The target is a PepSY domain-containing protein from Gammaproteobacteria.

Target sequence: MKFRFATILLLAAFALSSHDADAATLTMKDAIAKVQRETGGKVLSAESKTQGKKTIYRIKVLTRDGQVKIVEVPAED

Starting nanobody sequence: QLQLVESGGGLVQAGGSMRLSCAASRNYDIHAMGWHRQAPGKQRELVAKIVDLMIIYADSVKGRFTISRDNTKNTVYLQMNSLKVEDTAVYYCAAMLYGDTPEYWGQGTQVTVSS

This is the structural model for those sequences.
Amino acid sequence: MKFRFATILLLAAFALSSHDADAATLTMKDAIAKVQRETGGKVLSAESKTQGKKTIYRIKVLTRDGQVKIVEVPAED
Amino acid sequence: QLQLVESGGGLVQAGGSMRLSCAASRNYDIHAMGWHRQAPGKQRELVAKIVDLMIIYADSVKGRFTISRDNTKNTVYLQMNSLKVEDTAVYYCAAMLYGDTPEYWGQGTQVTVSS
């Protein structure tokens, strides 16, 4: 058990390389796909809004029962 | 086994604001929590829900209502601003453990908006 901290350092190095924007930030395409999967609806419009440091995707959908809903998806976790 | 307890509600004048709260009795893995409402003679409709980080609103409440959740994830809030007479309804807290259909309901709280 004496030399296990080296393995922890390797995991930290791999975590650094995997932290690219794709891991922490959704694109509009990703947000639309997430909304379609959750609602099963047809996307009518999509926009991005910036409030301070945060980006939020606002996506209007028509659900299969004919209702219009507004879905907000944060780009950042 | 999961119980939802609503609080808030009551009478408010049009243009006013009100905040509803819903506490879950346990901190289970809950897929979604949110609010539905039922006006007299109408079907129960979704008002707002949180699914992971995604927030879904009925179009009729866009820009007026805000749903949020506390740090423990067992309490959800509905902030209702710019209230209209047509917002008058019984508001129900709902939770979903699996899928997109509510499995658990609170008893409901009356919200009455007077002109």

All structures and binding effects described here were predicted by computation, and none was measured.

## Candidate 1: p.Leu53Asp

With p.Leu53Asp (numbered sequentially along each chain), the nanobody was predicted to bind far worse than the starting design, which served as the template. In the template, Leu53 of the binder's CDR2 rested against target Pro74. With aspartate there, no reliable binding arrangement emerged. A short, charged side chain is probably a poor partner for the nonpolar proline ring, and the nearby target Asp77 may also have repelled it. The change was dropped.

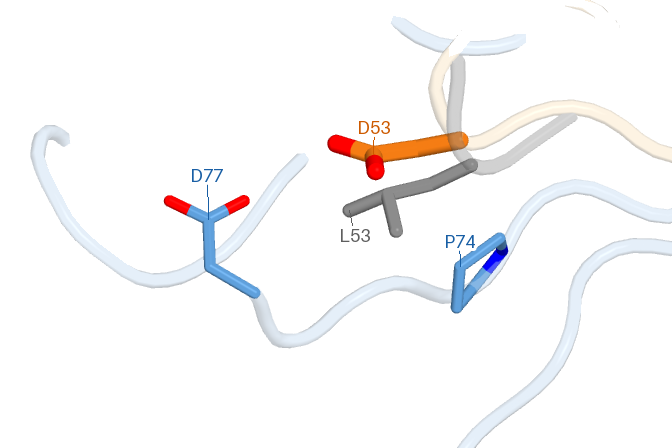
The p.Leu53Asp change is overlaid on the template's pose, with the old side chain in gray, the new one in orange, and target Pro74 and Asp77 in blue. The close-ups each come from a single predicted structure, whose polar contacts are dashed; the text follows the consensus of the predictions, so the two can differ.

## Candidate 2: p.Ile55Asn

The change p.Ile55Asn scored far below the template. Binder Ile55, in CDR2, had formed a backbone-to-backbone hydrogen bond with Glu72 in a target strand, whereas the candidate could not be placed on the target with confidence. Asparagine has the same backbone groups, so the cause was presumably indirect: it is more polar and less inclined to the extended shape that strand pairing needs. Isoleucine stayed.

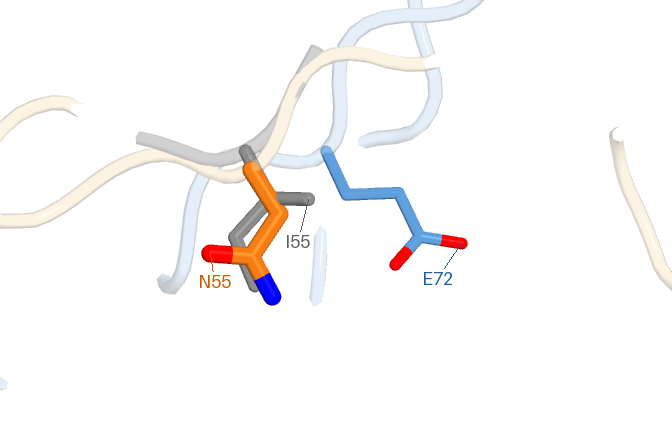
Binder p.Ile55Asn is shown on the template's pose beside target Glu72.

## Candidate 3: p.His31Lys

In CDR1, p.His31Lys gave a better predicted binder and became the new template. His31 had only grazed target Glu38, and Lys31 made no consistent contact with the target. Elsewhere, however, binder Lys49 gained a salt bridge with Glu38. The benefit may have come from that pairing or from extra positive charge near this acidic helix residue.

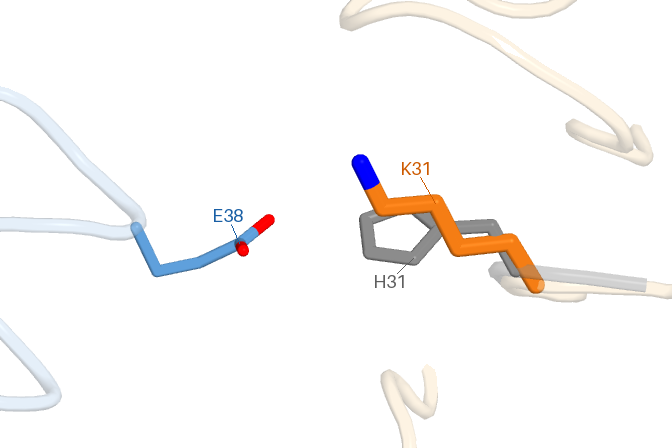
Binder p.His31Lys is shown with target Glu38.

## Candidate 4: p.Met54Ile

The CDR2 change p.Met54Ile was expected to hurt binding severely and was not kept. Binder Met54 had lain against Lys34, Val35 and Glu38 of the target helix as well as Val71 and Val73 of the target strand. Isoleucine yielded no dependable model of the complex. Although also hydrophobic, it is shorter and branches near the backbone, so it probably could not reach between helix and strand as flexible methionine did.

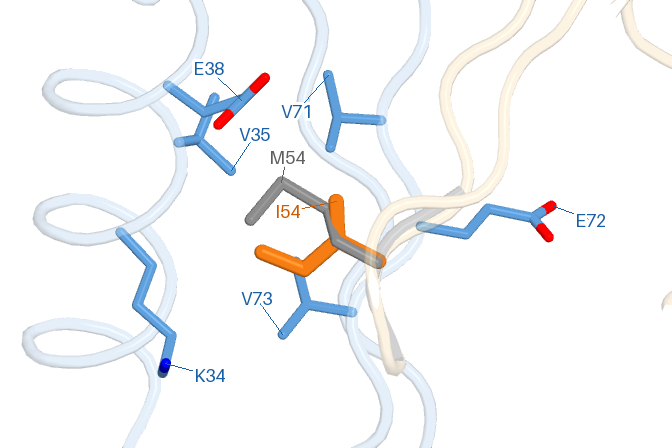
Binder p.Met54Ile is overlaid on the template's pose among target Lys34, Val35, Glu38, Val71 and Val73.

## Candidate 5: p.Ala32Ser

The candidate carrying p.Ala32Ser was predicted to bind more tightly than the template. Neither alanine nor serine at this CDR1 position kept up any contact with the target, and the salt bridge between binder Lys49 and target Glu38 disappeared. The contacts therefore did not explain the gain, though they suggested that this bridge was dispensable. Ser32 joined Lys31 in the template.

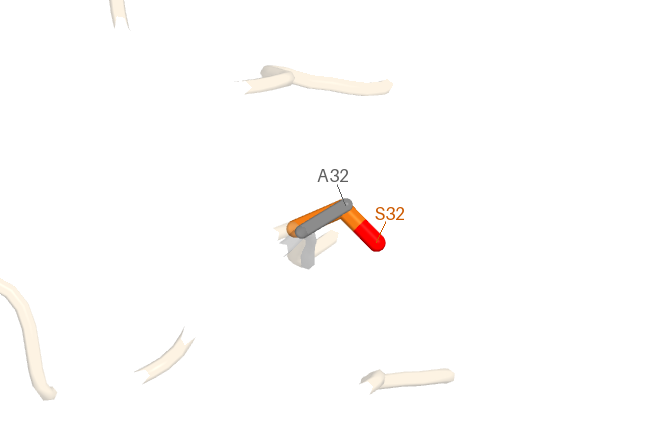
Binder p.Ala32Ser is shown with no target residue close enough to draw.

## Candidate 6: p.Val51Ala

Introducing p.Val51Ala made a much poorer predicted binder. Val51 in CDR2 had packed against target Glu38, and with alanine the binding mode became uncertain. Glutamate has a nonpolar stem below its charged tip, which valine can cover. Trimming the side chain to a methyl group likely removed that cover or loosened the loop, and Val51 was retained.

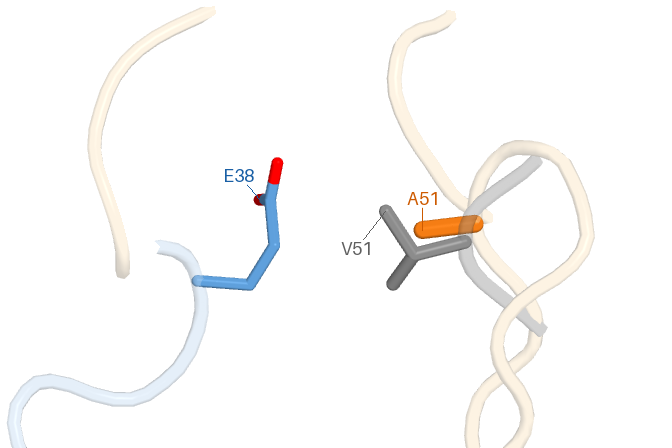
Binder p.Val51Ala appears next to target Glu38.

## Candidate 7: p.Ile56Gln

Predicted binding was far weaker with p.Ile56Gln, so the template stood. Binder Ile56, in CDR2, had sat against Lys69 and Val71, whose side chains lie on the same face of the target strand. The glutamine candidate had no trustworthy placement. Its polar amide was probably ill suited to a patch formed by a valine and the hydrocarbon stretch of a lysine.

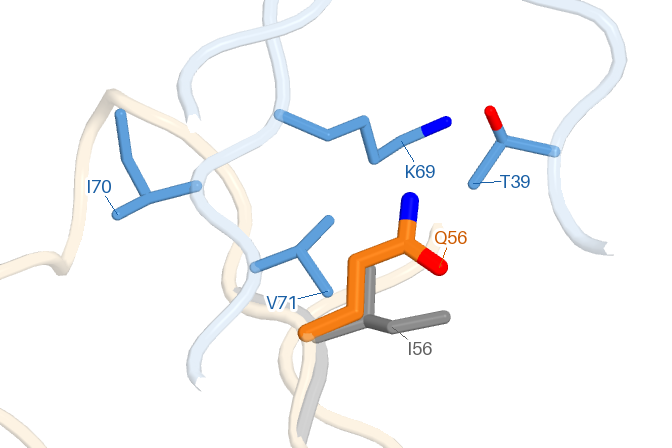
Binder p.Ile56Gln is laid onto the template's pose near target Thr39, Lys69, Ile70 and Val71.

## Candidate 8: p.Ile56Met

At the same position, p.Ile56Met scored far below the template and was set aside. Isoleucine's packing against target Lys69 and Val71 gave way to a complex that could not be modelled reliably. Because methionine is nonpolar too, hydrophobicity alone appeared insufficient. The compact, branched shape of isoleucine and its preference for strands may both have mattered.

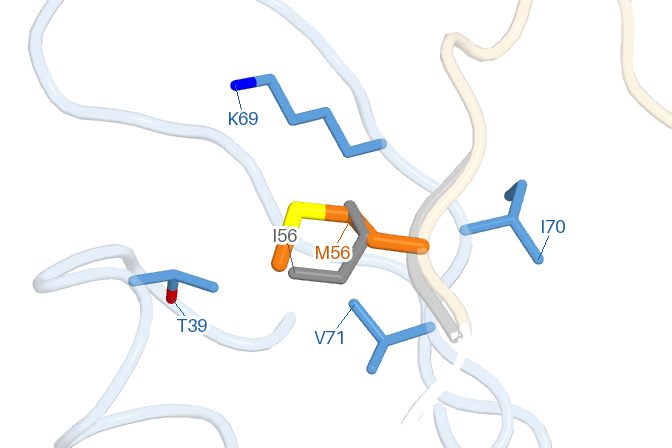
Target Thr39, Lys69, Ile70 and Val71 are drawn around binder p.Ile56Met.

## Candidate 9: p.Tyr57Val

The p.Tyr57Val candidate was predicted to bind much worse. The backbone of binder Tyr57, in CDR2, had been hydrogen-bonded to that of target Ile70, but valine left the nanobody without a well-defined position on the target. Valine generally suits strands, so backbone preference was an unlikely cause. The aromatic ring may instead have supported the binder's local structure or covered neighboring target surface. The template kept tyrosine.

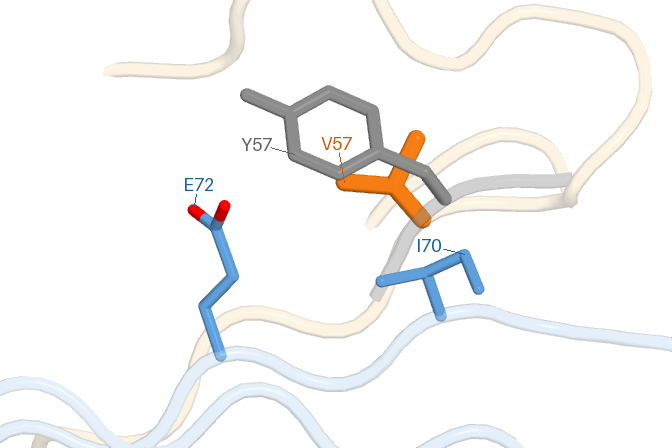
Binder p.Tyr57Val is shown with target Ile70 and Glu72.

## Candidate 10: p.Met54Ile

Tried again on the template that now included Ser32, p.Met54Ile once more gave a far poorer predicted binder. Methionine had still touched target Lys34, Val35, Glu38, Val71 and Val73, and isoleucine again produced no convincing complex. The same result in both backgrounds supported the inference that this site needs a long, unbranched side chain. Met54 remained.

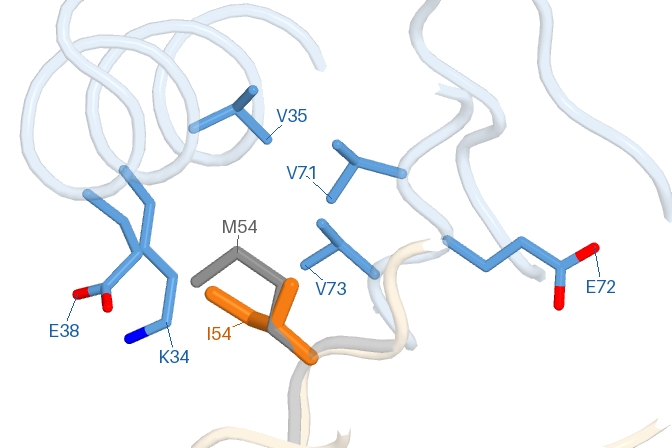
Target Lys34, Val35, Glu38, Val71 and Val73 surround binder p.Met54Ile, overlaid on the template's pose.

## Candidate 11: p.Ile56Val

The change p.Ile56Val was expected to hurt greatly and was discarded. Where binder Ile56 had met target Lys69 and Val71, valine gave no secure fit to examine. Valine keeps the branching and strand preference of isoleucine and is just one carbon smaller. The size of the penalty suggested that filling this patch fully mattered as well.

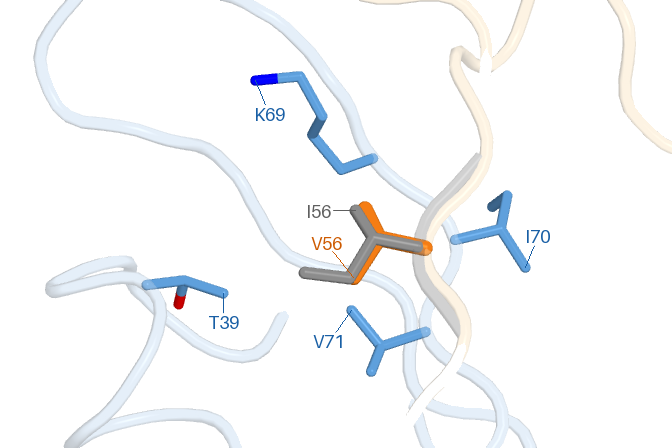
Binder p.Ile56Val is superimposed on the template's pose beside target Thr39, Lys69, Ile70 and Val71.

## Candidate 12: p.Ile55Leu

With p.Ile55Leu, the candidate scored above the template and replaced it, carrying Lys31 and Ser32 along. Leu55 preserved the main-chain hydrogen bond to target Glu72, while binder Asp52 gained a salt bridge with Lys34 on the target helix. Moving the side-chain branch away from the backbone may have let CDR2 settle into a shape that allowed this pairing. Unlike asparagine, leucine also kept the position nonpolar.

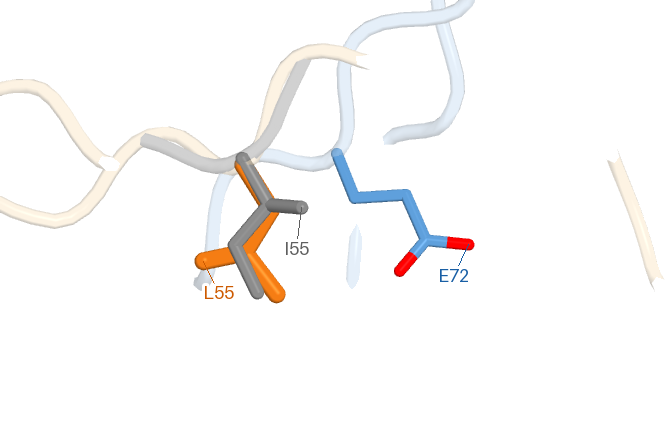
Binder p.Ile55Leu is drawn alongside target Glu72.

## Candidate 13: p.Ile56Asp

The nanobody with p.Ile56Asp was predicted to bind far more weakly than the updated template, which was kept. Ile56 had still leaned on target Lys69 and Val71, and aspartate left the docking unresolved. An acid might in principle pair with Lys69, but any such attraction was apparently outweighed by lost packing and the cost of burying a charge beside Val71.

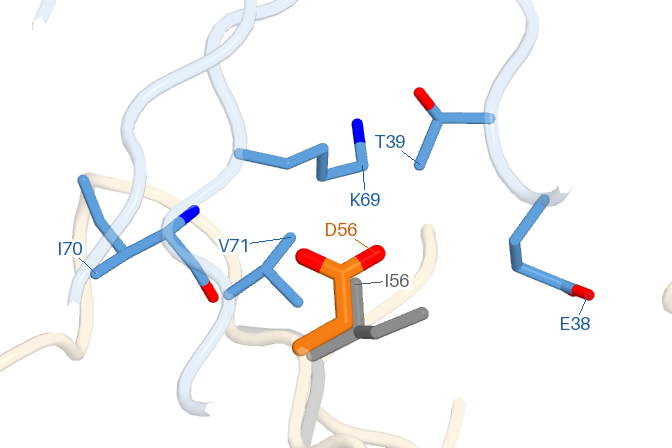
Binder p.Ile56Asp is laid onto the template's pose with target Glu38, Thr39, Lys69, Ile70 and Val71.

## Candidate 14: p.Leu53Phe

The change p.Leu53Phe left predicted binding about the same. In this template, binder Leu53 touched both target Pro74 and the target loop residue Asp77, whereas phenylalanine touched only Pro74. Aromatic rings pack well against proline, which may explain why the extra bulk was tolerated. With no clear gain, leucine stayed.

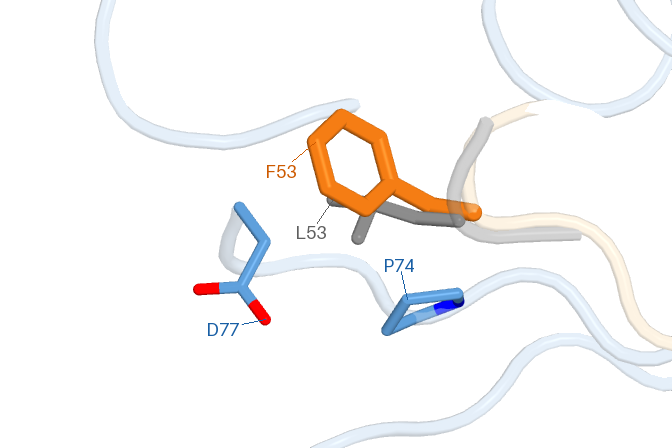
Binder p.Leu53Phe appears with target Pro74 and Asp77.

## Candidate 15: p.Leu53Val

The p.Leu53Val candidate scored roughly level with the template and was not adopted. Valine held on to target Pro74 but not Asp77, and binder Met54 lost its contact with target Val73. Neither loss seemed costly. Taken with the phenylalanine and aspartate results, this suggested that position 53 needed a nonpolar surface against Pro74 more than a particular size.

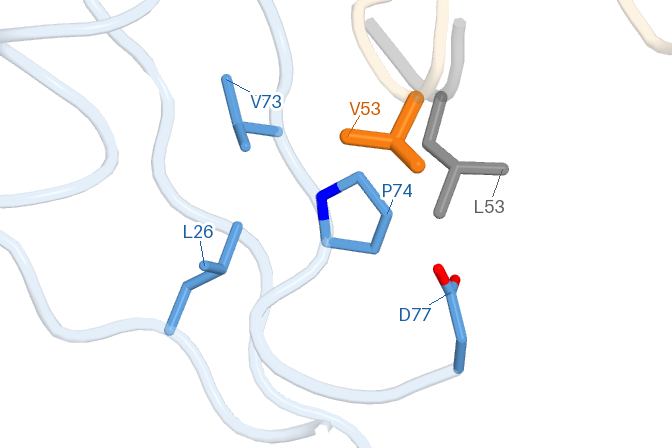
Binder p.Leu53Val is shown near target Leu26, Val73, Pro74 and Asp77.

## Candidate 16: p.Ile56Glu

A far poorer predicted binder resulted from p.Ile56Glu, leaving the template unchanged. In place of isoleucine's contacts with target Lys69 and Val71, there was no credible bound arrangement. Glutamate reaches farther than aspartate, yet it too fared badly, as had neutral glutamine. Target Lys69 thus seemed to serve this position as a packing surface rather than as a charge partner.

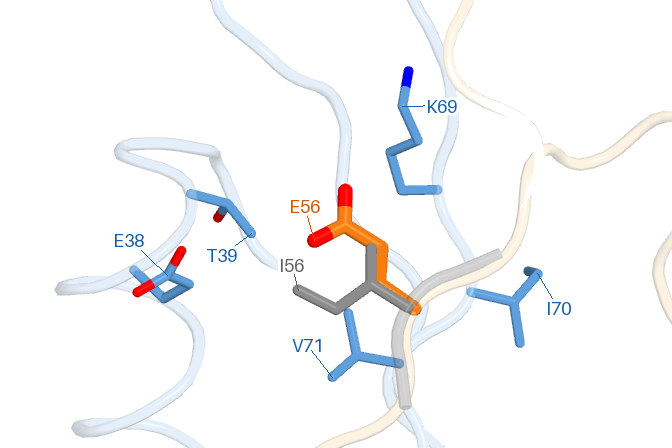
Target Glu38, Thr39, Lys69, Ile70 and Val71 frame binder p.Ile56Glu, overlaid on the template's pose.

## Candidate 17: p.Lys31Tyr

Back in CDR1, p.Lys31Tyr was predicted to bind much worse than the template. Binder Lys31 had only brushed target Glu38, yet with tyrosine the complex could no longer be predicted with confidence. So slight a contact did not account for so large a drop. Lost positive charge near Glu38 or crowding by the ring were possible causes, both consistent with lysine's earlier advantage over histidine. Lys31 was kept.

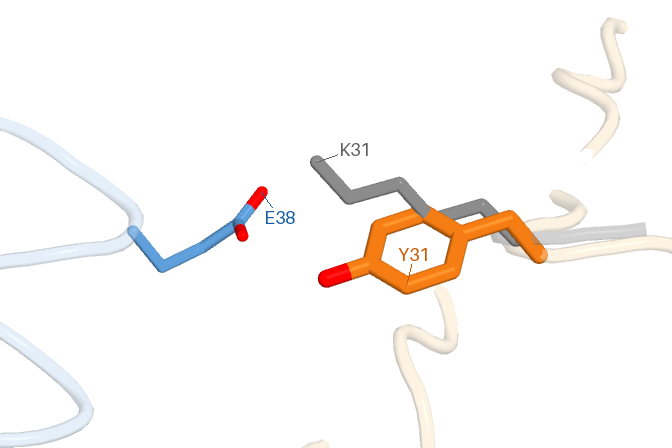
Binder p.Lys31Tyr is superimposed on the template's pose near target Glu38.

## Candidate 18: p.Ile56Tyr

The change p.Ile56Tyr scored far below the template and was not carried forward. Binder Ile56 had fitted against target Lys69 and Val71, while the tyrosine candidate found no reliable position. The large ring was probably too bulky for this site, in keeping with a narrow requirement for isoleucine's size and shape.

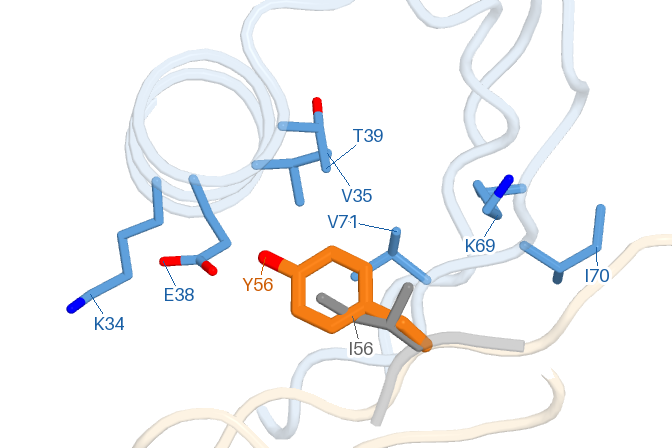
Binder p.Ile56Tyr is laid onto the template's pose among target Lys34, Val35, Glu38, Thr39, Lys69, Ile70 and Val71.

## The final template and what the predictions favored

The best design overall was candidate 12, which combined p.His31Lys, p.Ala32Ser and p.Ile55Leu. It was predicted to bind far better than the starting nanobody, and its interface was modelled with confidence.

Final sequence: QLQLVESGGGLVQAGGSMRLSCAASRNYDIKSMGWHRQAPGKQRELVAKIVDLMLIYADSVKGRFTISRDNTKNTVYLQMNSLKVEDTAVYYCAAMLYGDTPEYWGQGTQVTVSS

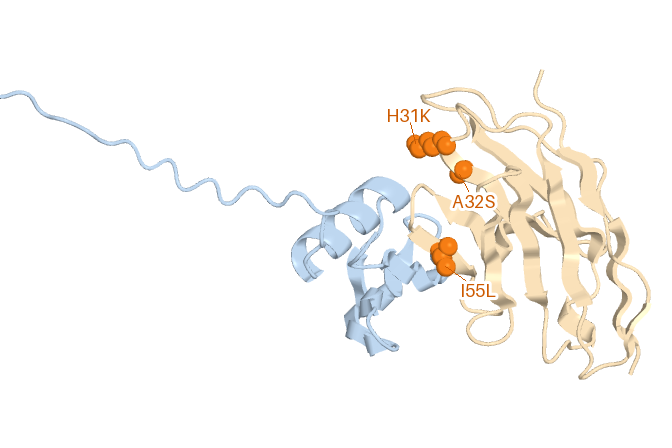
The whole final complex is shown with the target in pale blue, the binder in pale orange, and the side chains that differ from the start as orange spheres.

The predictions favored a binder whose CDR2 ran along the target strand, with backbone hydrogen bonds from binder Leu55, Tyr57 and framework Asp59 to target Glu72, Ile70 and Val68, respectively. Leucine was the best residue tried at 55, and tyrosine, which also packed against target Glu72, was preferred over valine at 57. In the binder framework, Leu46 touched target Lys69, and Lys62 touched target Ile70 while lying near the like charge of target Lys60. Neither position was varied.

Side-chain packing called for a long, flexible methionine at binder position 54 between the target helix and strand, isoleucine at 56 against target Lys69 and Val71, and valine at 51 against target Glu38. Position 53 accepted leucine, phenylalanine or valine against target Pro74. Near the helix, the favored design paired binder Asp52 with target Lys34 and carried Lys31 and Ser32, which helped with little or no direct contact.

The predictions argued against aspartate at binder position 53, asparagine at 55, tyrosine at 31, alanine at 51 and isoleucine at 54. Above all, they favored leaving Ile56 alone, since every replacement tried there, even valine, was expected to weaken binding sharply.